# Side-chain swaps in a nanobody designed against a Kofleriaceae lipocalin family protein

The target is a lipocalin family protein from a Kofleriaceae bacterium.

Target sequence: MSRLVRFAVAAALTPLALTAAACGDDPSPLLGVWQVTAHTANPAGCDAEGPAVAEPPFIKFIEGEFFGQEFVERVDCTSATMCDEGGNLFGELYTEDIPNGLRSSIYASSGDSTACVLSGSRADATIVNGVLRIEKRSYASGTLAGVTCEPETAEAMLATLPCVELEVTTGTKVD

Starting nanobody (VHH), numbered sequentially along the chain: DVQLVESGGGLVQPGGSLRLSCAASESISGWYKLAWYRQGPGEQRELVAVIFGSGITFYADSVKGRFTISRDNAKNMVYLLMSNLRPEDTAVYYCNRLGGEPWGQGTQVTVSS

Co-folded model of the target and the binder:
């Protein structure tokens, strides 16, 4: 029996409210290129930042839309001018307004009703005092039985899933 | 060059289901965005569904809730599961790596009673 990882982005397909921009004339102040100044990961949980880990030196936020549904997409860059959208398979799509920024949410399931792992991630990208901060929290259950093994179940249960990893990225705007 | 081969089309009655498959000649694990398009008789090719490397999906309103796009990177396959098919879904269906070439020959789906 094959195990299929499934993804759902339920409410994340609502029209993007880009009006939560922090300042300036741009539709979202996230748009453009940022020089990454730090990246940390704590794979033991979400109560504190972890040690520094490898990161791309730059990231870019690009505006996009499909079927009238707007989003802001993160891509990684090797320089301020060389960004490879095809090279970042884990690019984050930001569709939800939060204070001073945008949120990307992904939900997934693996297995079946007898042995199901539910997971999700939530990345909050904010700008405060000109500094970009991305806090990405990853959530995962242990192996569950007796659940509907679908991404929508992970979404509905997200508040009860353990937070298993916190990644933090900071940066400063290029131009 | 990369080749895309669509399959799984056929004749089906309204309300029926089909699963379309798309085989790529190279690994798709590095392919950031994948899509299904369709072209009906006398119509322009239109985007139907998109899947990102992260697994996030987008659907045209006309198929939302009935079609499911998926990918299997290990098998170099992209799928479109179509359910509750309607006559207006009749078209040649193409998979594509968003942003242009290559295009395959497509697979014909005909929904008719």
């Amino acid at each position: 029996m094959s195990r299929l990882v499934r993804f759902a982005v339920a409410a994340a397909l609502t029209p993007l409210a880009l009006t939560a921009a922090a300042c300036g004339d741009d539709p979202s102040p996230l748009l453009g290129v940022w020089q990454v100044t730090a990246h940390t990961a704590n794979p033991a949980g979400c109560d504190a930042e972890g040690p520094a880990v490898a990161e791309p030196p730059f990231i870019k936020f690009i505006e996009g839309e499909f079927f009238g549904q707007e989003f802001v997409e993160r891509v990684d860059c090797t320089s301020a001018t060389m960004c490879d959208e095809g090279g970042n398979l884990f690019g984050e799509l930001y569709t939800e307004d939060i204070p001073n920024g945008l949120r990307s949410s992904i939900y997934a399931s693996s297995g079946d009703s007898t042995a199901c792992v539910l997971s999700g991630s939530r990345a909050d990208a904010t700008i405060v005092n000109g500094v970009l901060r991305i806090e990405k929290r990853s959530y995962a259950s242990g192996t569950l039985a007796g659940v509907t093994c679908e991404p929508e179940t992970a979404e509905a249960m997200l508040a009860t899933l353990p937070c298993v990893e916190l990644e933090v990225t900071t940066g400063t705007k290029v131009d | 060059d990369v080749q895309l081969v669509e399959s799984g089309g056929g004749l089906v009655q309204p309300g029926g289901s089909l699963r379309l498959s798309c085989a790529a000649s190279e690994s798709i694990s590095g392919w950031y965005k994948l899509a299904w398009y369709r072209q009906g008789p006398g119509e322009q090719r239109e985007l139907v569904a998109v899947i990102f490397g992260s697994g996030i999906t987008f659907y045209a309103d006309s198929v939302k809730g009935r079609f499911t796009i998926s990918r299997d990177n290990a098998k170099n396959m992209v799928y479109l599961l179509m359910s509750n098919l309607r006559p207006e879904d009749t078209a040649v269906y193409y998979c594509n790596r968003l942003g242009g070439e290559p295009w395959g020959q497509g697979t014909q789906v005909t929904v008719s009673s």

All structures and effects on binding described here are computed rather than measured.

## Y32F+F58H

Each design is compared with the template, the best binder so far, which is initially the starting sequence. Binder Tyr32, in CDR1, hydrogen-bonds to target Glu73 and rests against Gly86 and Asn88. Binder Phe58, in CDR2, lies against target Phe66, Phe67, Gln69, Phe71 and Leu93.

With Y32F+F58H, predicted association is strongly disfavored relative to the template, and no reliable pose emerges. Removing a hydroxyl or placing a polar ring in a largely hydrophobic patch could each contribute, but the pair does not separate them.

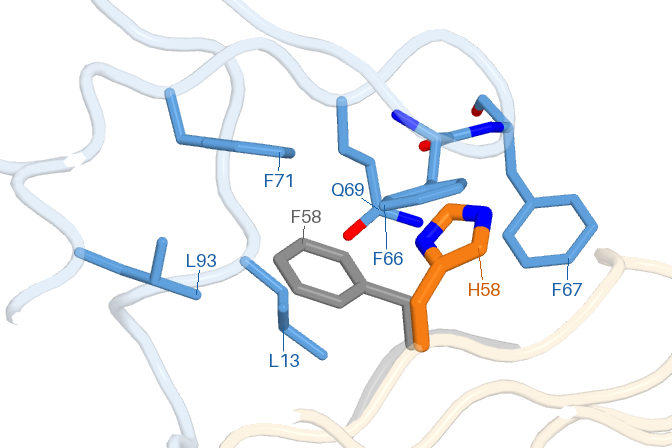
F58H laid onto the template's pose near target Phe66, Phe67, Gln69, Phe71 and Leu93, with the old side chain gray, the new one orange and target residues blue. Here and below, any dashes link polar atoms that lie close in one sampled model; a bond that most other predictions lack is treated as absent in the text.

## V50T

Binder Val50, in CDR2, contacts target Phe66. V50T is predicted to make the hold on the target much looser, and the binder's placement becomes uncertain. Threonine has nearly the shape of valine but replaces a methyl with a hydroxyl, which suggests that polarity is poorly tolerated beside this ring.

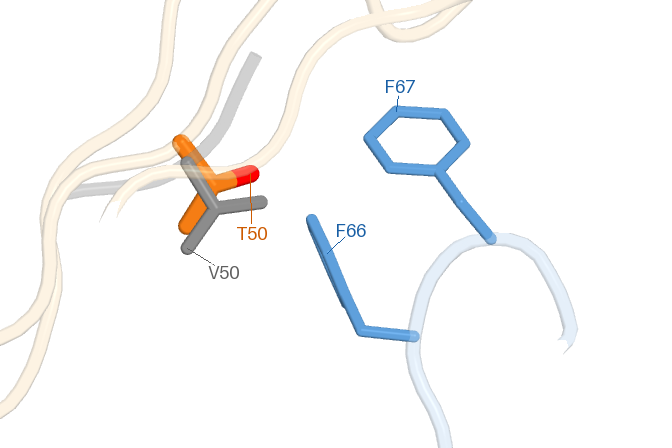
V50T with target Phe66 and Phe67.

## Y32F+K33R

Binder Tyr32 and Lys33 both engage target Glu73, through a hydrogen bond and a salt bridge respectively. For Y32F+K33R, the computed verdict on binding is unfavorable, with no dependable pose. Arginine keeps the positive charge, but its broad, flat tip may fit differently from lysine's. That effect cannot be separated from the swap at position 32.

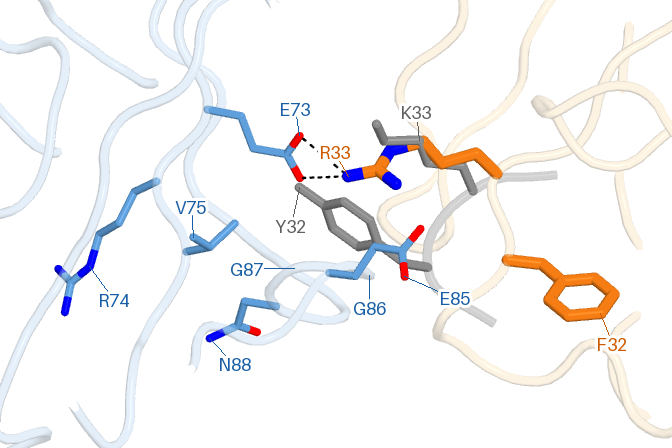
Y32F+K33R with target Glu73, Gly86, Gly87 and Asn88.

## F52A

Binder Phe52, in CDR2, sits against target Phe66, Phe71 and Leu93. F52A gives a much worse predicted binder, whose position on the target is unresolved. A lone methyl group probably leaves too much of this hydrophobic surface uncovered.

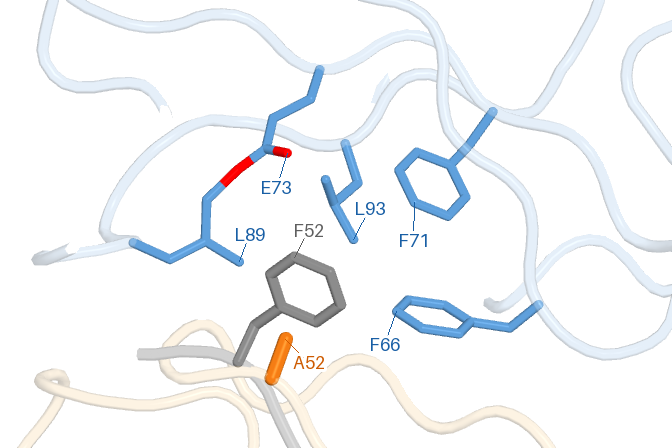
F52A with target Phe66, Phe71 and Leu93.

## F52E

Here glutamate replaces the same binder Phe52, which touches target Phe66, Phe71 and Leu93. The F52E variant is predicted to lose much of its affinity and has no well-defined pose. Glutamate reaches farther than alanine, but burying its charge among nonpolar residues is likely costly, and the nearby target Glu73 may repel it.

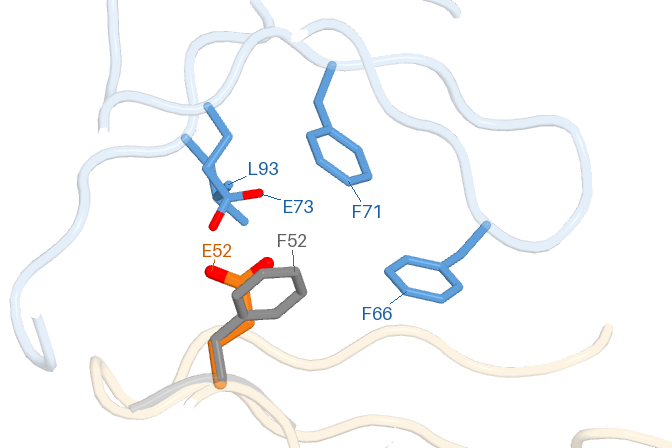
F52E laid onto the template's pose near target Phe66, Phe71, Glu73 and Leu93.

## F58R

Binder Phe58 spans target Phe66, Phe67, Gln69, Phe71 and Leu93. In the F58R variant, the modelled hold is much weaker, and the complex cannot be placed with confidence. Although arginine can stack on aromatic rings, this patch has no acidic residue to balance its charge, which may explain the loss.

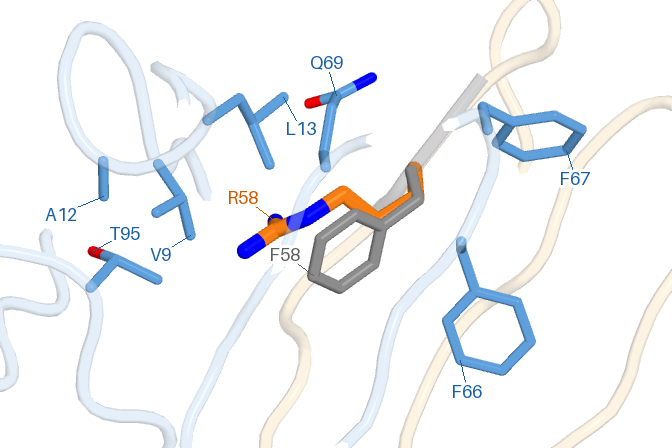
F58R laid onto the template's pose near target Phe66, Phe67 and Gln69.

## V50I

V50I adds a carbon to binder Val50, which abuts target Phe66. Predicted association is disfavored relative to the template, though less severely than with threonine, and the pose is again uncertain. Isoleucine is still nonpolar, so the likely problem is limited room.

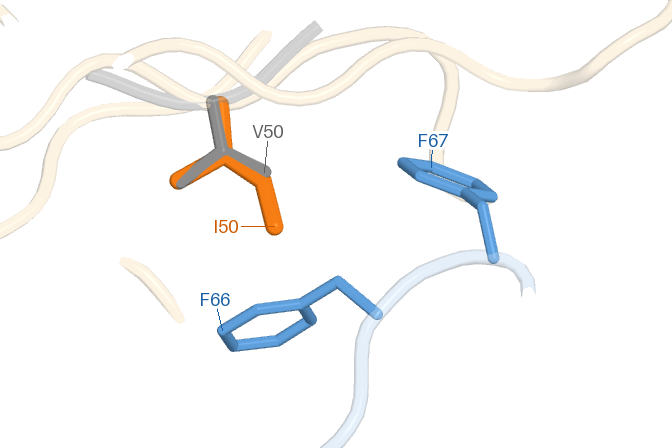
V50I with target Phe66 and Phe67.

## K33G+S54T

Binder Lys33 pairs with target Glu73, while binder Ser54, in CDR2, makes a backbone-to-backbone hydrogen bond with target Leu89. The expected effect of K33G+S54T is a much looser hold, and no trustworthy pose results. Glycine cannot form the salt bridge, whereas threonine could in principle keep the backbone bond. Losing lysine is thus a plausible cause, but it is not isolated here.

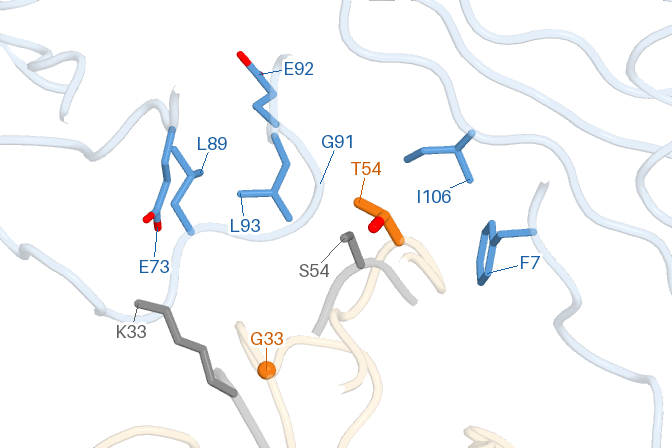
K33G+S54T with target Glu73, Leu89, Gly91 and Leu93.

## K33P

K33P alone replaces binder Lys33, the salt-bridge partner of target Glu73. The predicted binding verdict is strongly unfavorable, and the binder's orientation is left in doubt. This supports a role for the charge pair, although proline also removes a backbone NH and may distort CDR1.

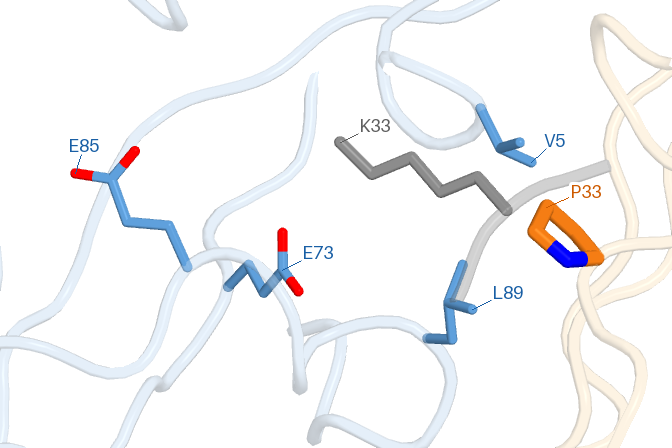
K33P with target Glu73, Glu85 and Leu89.

## Y32G

Y32G removes the side chain of binder Tyr32, which hydrogen-bonds to target Glu73 and leans on Gly86 and Asn88. The result is a better predicted binder, and it becomes the template.

Gly32 only grazes target Gly87 and Asn88, so the contacts do not explain the gain. The ring may have crowded this target loop. The tyrosine hydrogen bond appears dispensable, making its loss alone a doubtful explanation for the earlier Y32F pairs.

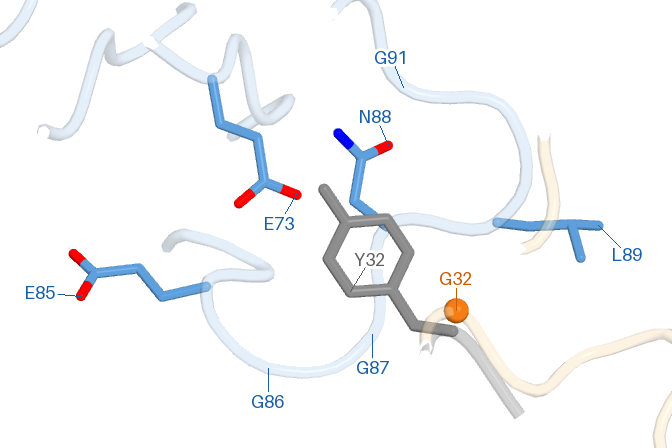
Y32G with target Glu73, Gly86, Gly87 and Asn88.

## F58L

In the Gly32 template, binder Phe58 still covers target Phe66, Phe67, Gln69, Phe71 and Leu93. The F58L variant loses predicted affinity and is not kept.

Leu58 retains only target Phe66 and Phe67. Binder Lys33 gains contact with target Phe66 and a backbone-to-backbone hydrogen bond with Gly86, but these do not compensate. Together with the arginine result, this suggests that position 58 needs both nonpolar character and the breadth of a ring.

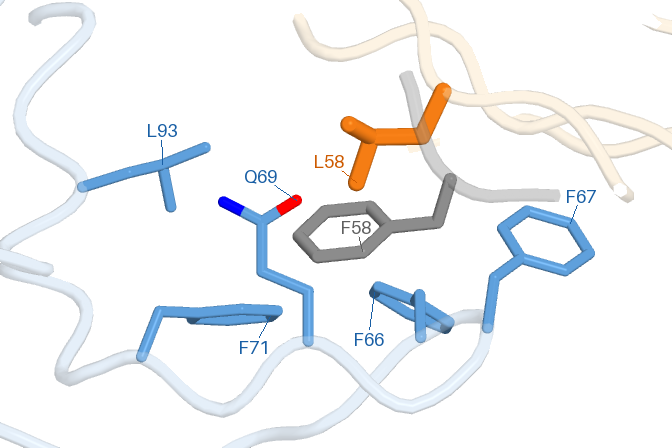
F58L with target Phe66, Phe67, Gln69, Phe71 and Leu93.

## G32P+S54Y

Binder Gly32 lightly brushes target Gly87 and Asn88, and binder Ser54 bonds to target Leu89 through the backbone. In the G32P+S54Y variant, the predicted hold is stronger, and both swaps enter the template.

Pro32 settles against target Gly87. Tyr54 trades the backbone bond for packing against target Leu89, Gly91, Leu93 and Ile106, and binder Lys33 gains a hydrogen bond to the backbone of target Gly86. Proline may steady CDR1 while tyrosine covers more hydrophobic surface, but neither can be credited alone.

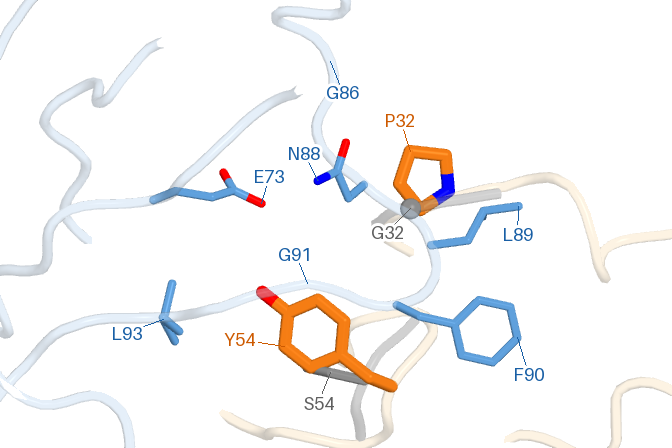
G32P+S54Y with target Gly86, Asn88, Leu89, Gly91 and Leu93.

## Y54R+Y59W

Binder Tyr54 lies across target Leu89, Gly91, Leu93 and Ile106, while binder Tyr59, in CDR2, only skims target Phe67 and Gln69. With Y54R+Y59W, computed association is strongly disfavored relative to the template.

Arg54 contacts target Phe90 in place of the tyrosine's partners, and Trp59 reaches target Leu13. The lost packing at position 54 is a likely contributor, though the tryptophan may share responsibility.

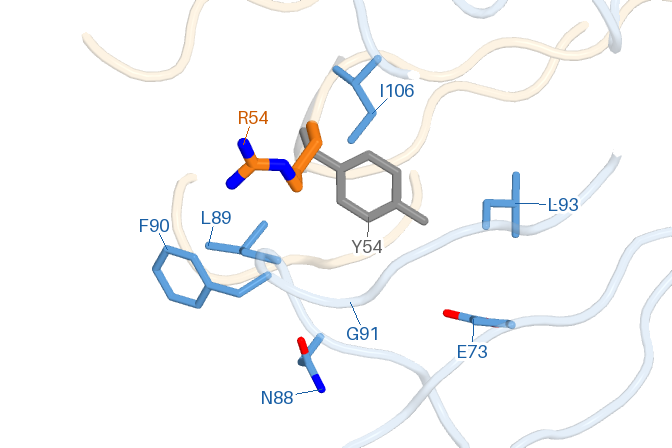
Y54R with target Leu89, Phe90, Gly91, Leu93 and Ile106.

## Y54W

Y54W enlarges the ring of binder Tyr54, which meets target Leu89, Gly91, Leu93 and Ile106. The predicted effect is a looser hold. Trp54 touches target Phe7 and Phe90 instead of those residues. Aromatic character alone therefore seems insufficient, and the larger indole may not fit where tyrosine sits.

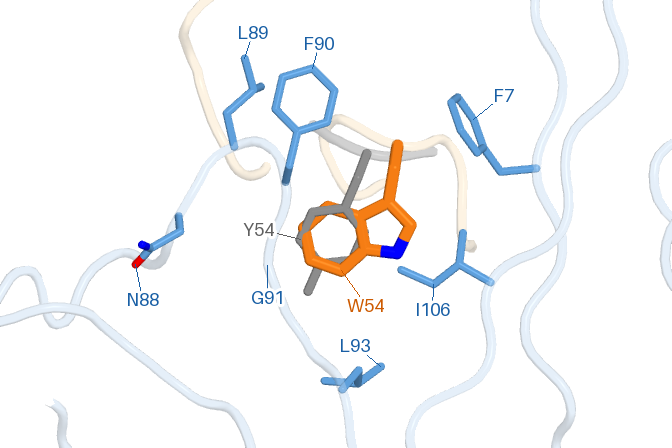
Y54W with target Phe7, Leu89, Phe90, Leu93 and Ile106.

## K33Y

Binder Lys33 now rests on target Phe66, forms a salt bridge with Glu73 and hydrogen-bonds to the backbone of Gly86. For K33Y, the modelled verdict on binding is strongly unfavorable, with no convincing pose. Tyrosine offers packing surface and a hydrogen-bond donor but no positive charge. Lysine's flexible stem and charged tip probably suit this mixed site better.

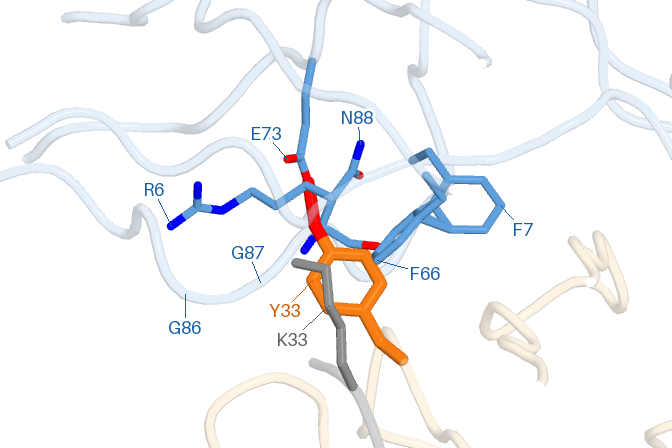
K33Y with target Phe66, Glu73 and Gly86.

## V50W+F58V

Binder Val50 and Phe58 both touch target Phe66, and Phe58 extends to Phe67, Gln69, Phe71 and Leu93. V50W+F58V yields a much worse predicted binder that cannot be reliably positioned. Moving bulk from position 58 to position 50 apparently does not preserve the fit. Either swap could be responsible, since V50I and F58L each lowered predicted binding with smaller changes in the same directions.

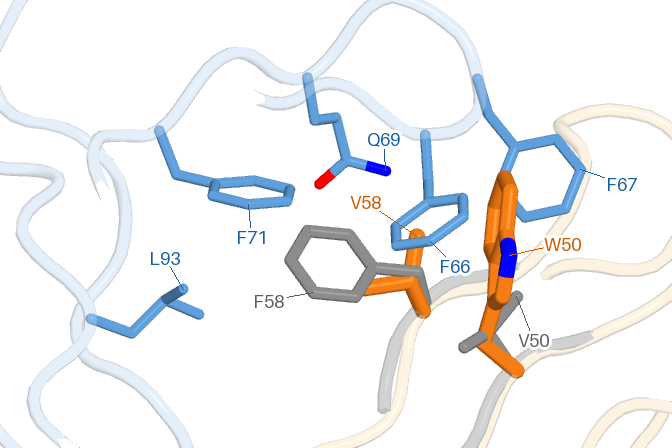
V50W+F58V laid onto the template's pose near target Phe66, Phe67, Gln69, Phe71 and Leu93.

## Y54K

Y54K puts a flexible, charged chain in place of binder Tyr54, which covers target Leu89, Gly91, Leu93 and Ile106. The variant is expected to lose affinity.

Lys54 keeps target Ile106 and adds Phe90 but gives up the other partners, and binder Ile56 loses its own contact with target Ile106. Arginine, tryptophan and lysine all shift toward Phe90, which seems a poor substitute for the surface that tyrosine covers.

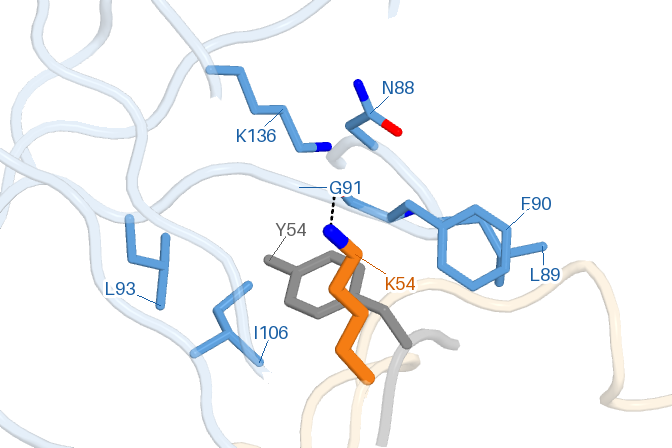
Y54K with target Leu89, Phe90, Gly91, Leu93 and Ile106.

## F52L

F52L exchanges the ring of binder Phe52, set against target Phe66, Phe71 and Leu93, for a branched aliphatic chain. In this variant, the predicted hold is much stronger, and it becomes the template.

Leu52 packs only against target Leu93. Binder Phe58 loses its contact with that residue, while binder Pro32 gains target Asn88. These contacts do not readily account for so large a gain. Leucine may relieve crowding while keeping the hydrophobic bulk that alanine and glutamate lack.

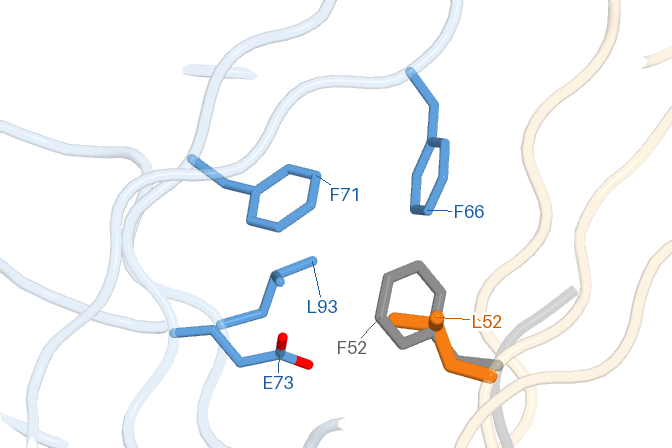
F52L with target Phe66, Phe71 and Leu93.

## The final design

The best design overall carries Y32P+F52L+S54Y relative to the start. It is predicted to bind far better than the starting nanobody, and its interface is modelled with confidence.

Final sequence: DVQLVESGGGLVQPGGSLRLSCAASESISGWPKLAWYRQGPGEQRELVAVILGYGITFYADSVKGRFTISRDNAKNMVYLLMSNLRPEDTAVYYCNRLGGEPWGQGTQVTVSS

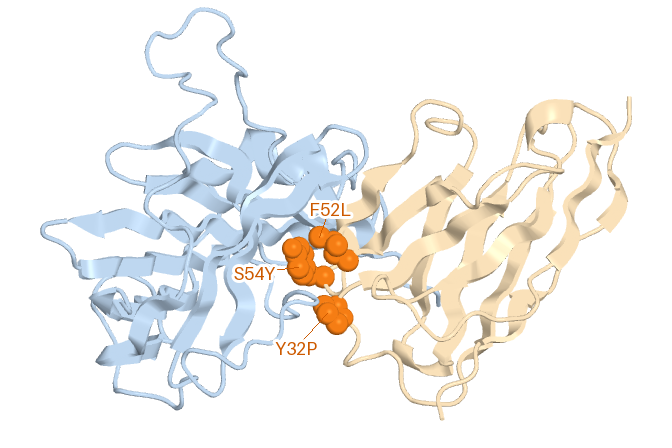
The whole final complex, with the target pale blue, the binder pale orange and the side chains that differ from the start as orange spheres.

## What the predictions favor

The predictions favor a closely fitted nonpolar surface around target Phe66, Phe67, Phe71 and Leu93. On the binder, this means a broad phenyl ring at position 58, a compact valine at 50 and a medium-sized leucine at 52. Binder Leu47 and Ala60 in the framework and Leu98 in CDR3 also contact target Phe66 or Phe67, and binder Ile56 lies along target Phe7, Ala8 and Val9, but these positions were not varied.

Beside that patch, the predictions favor lysine at binder position 33, which pairs with target Glu73 and bonds to the Gly86 backbone. Position 32 does well with a small residue, glycine or proline, facing the target's Gly86–Asn88 loop. At position 54, tyrosine is favored for covering target Asn88, Leu89, Gly91, Leu93 and Ile106.

The swaps to avoid, by these predictions, are those that put polarity or charge at binder positions 50, 52 or 58, enlarge Val50, shrink Phe58, cut position 52 down to alanine, replace Lys33, or exchange Tyr54 for tryptophan or a basic residue. Fit appears to matter more than sheer contact, since both Y32G and F52L improve predicted binding while the swapped residue touches less of the target.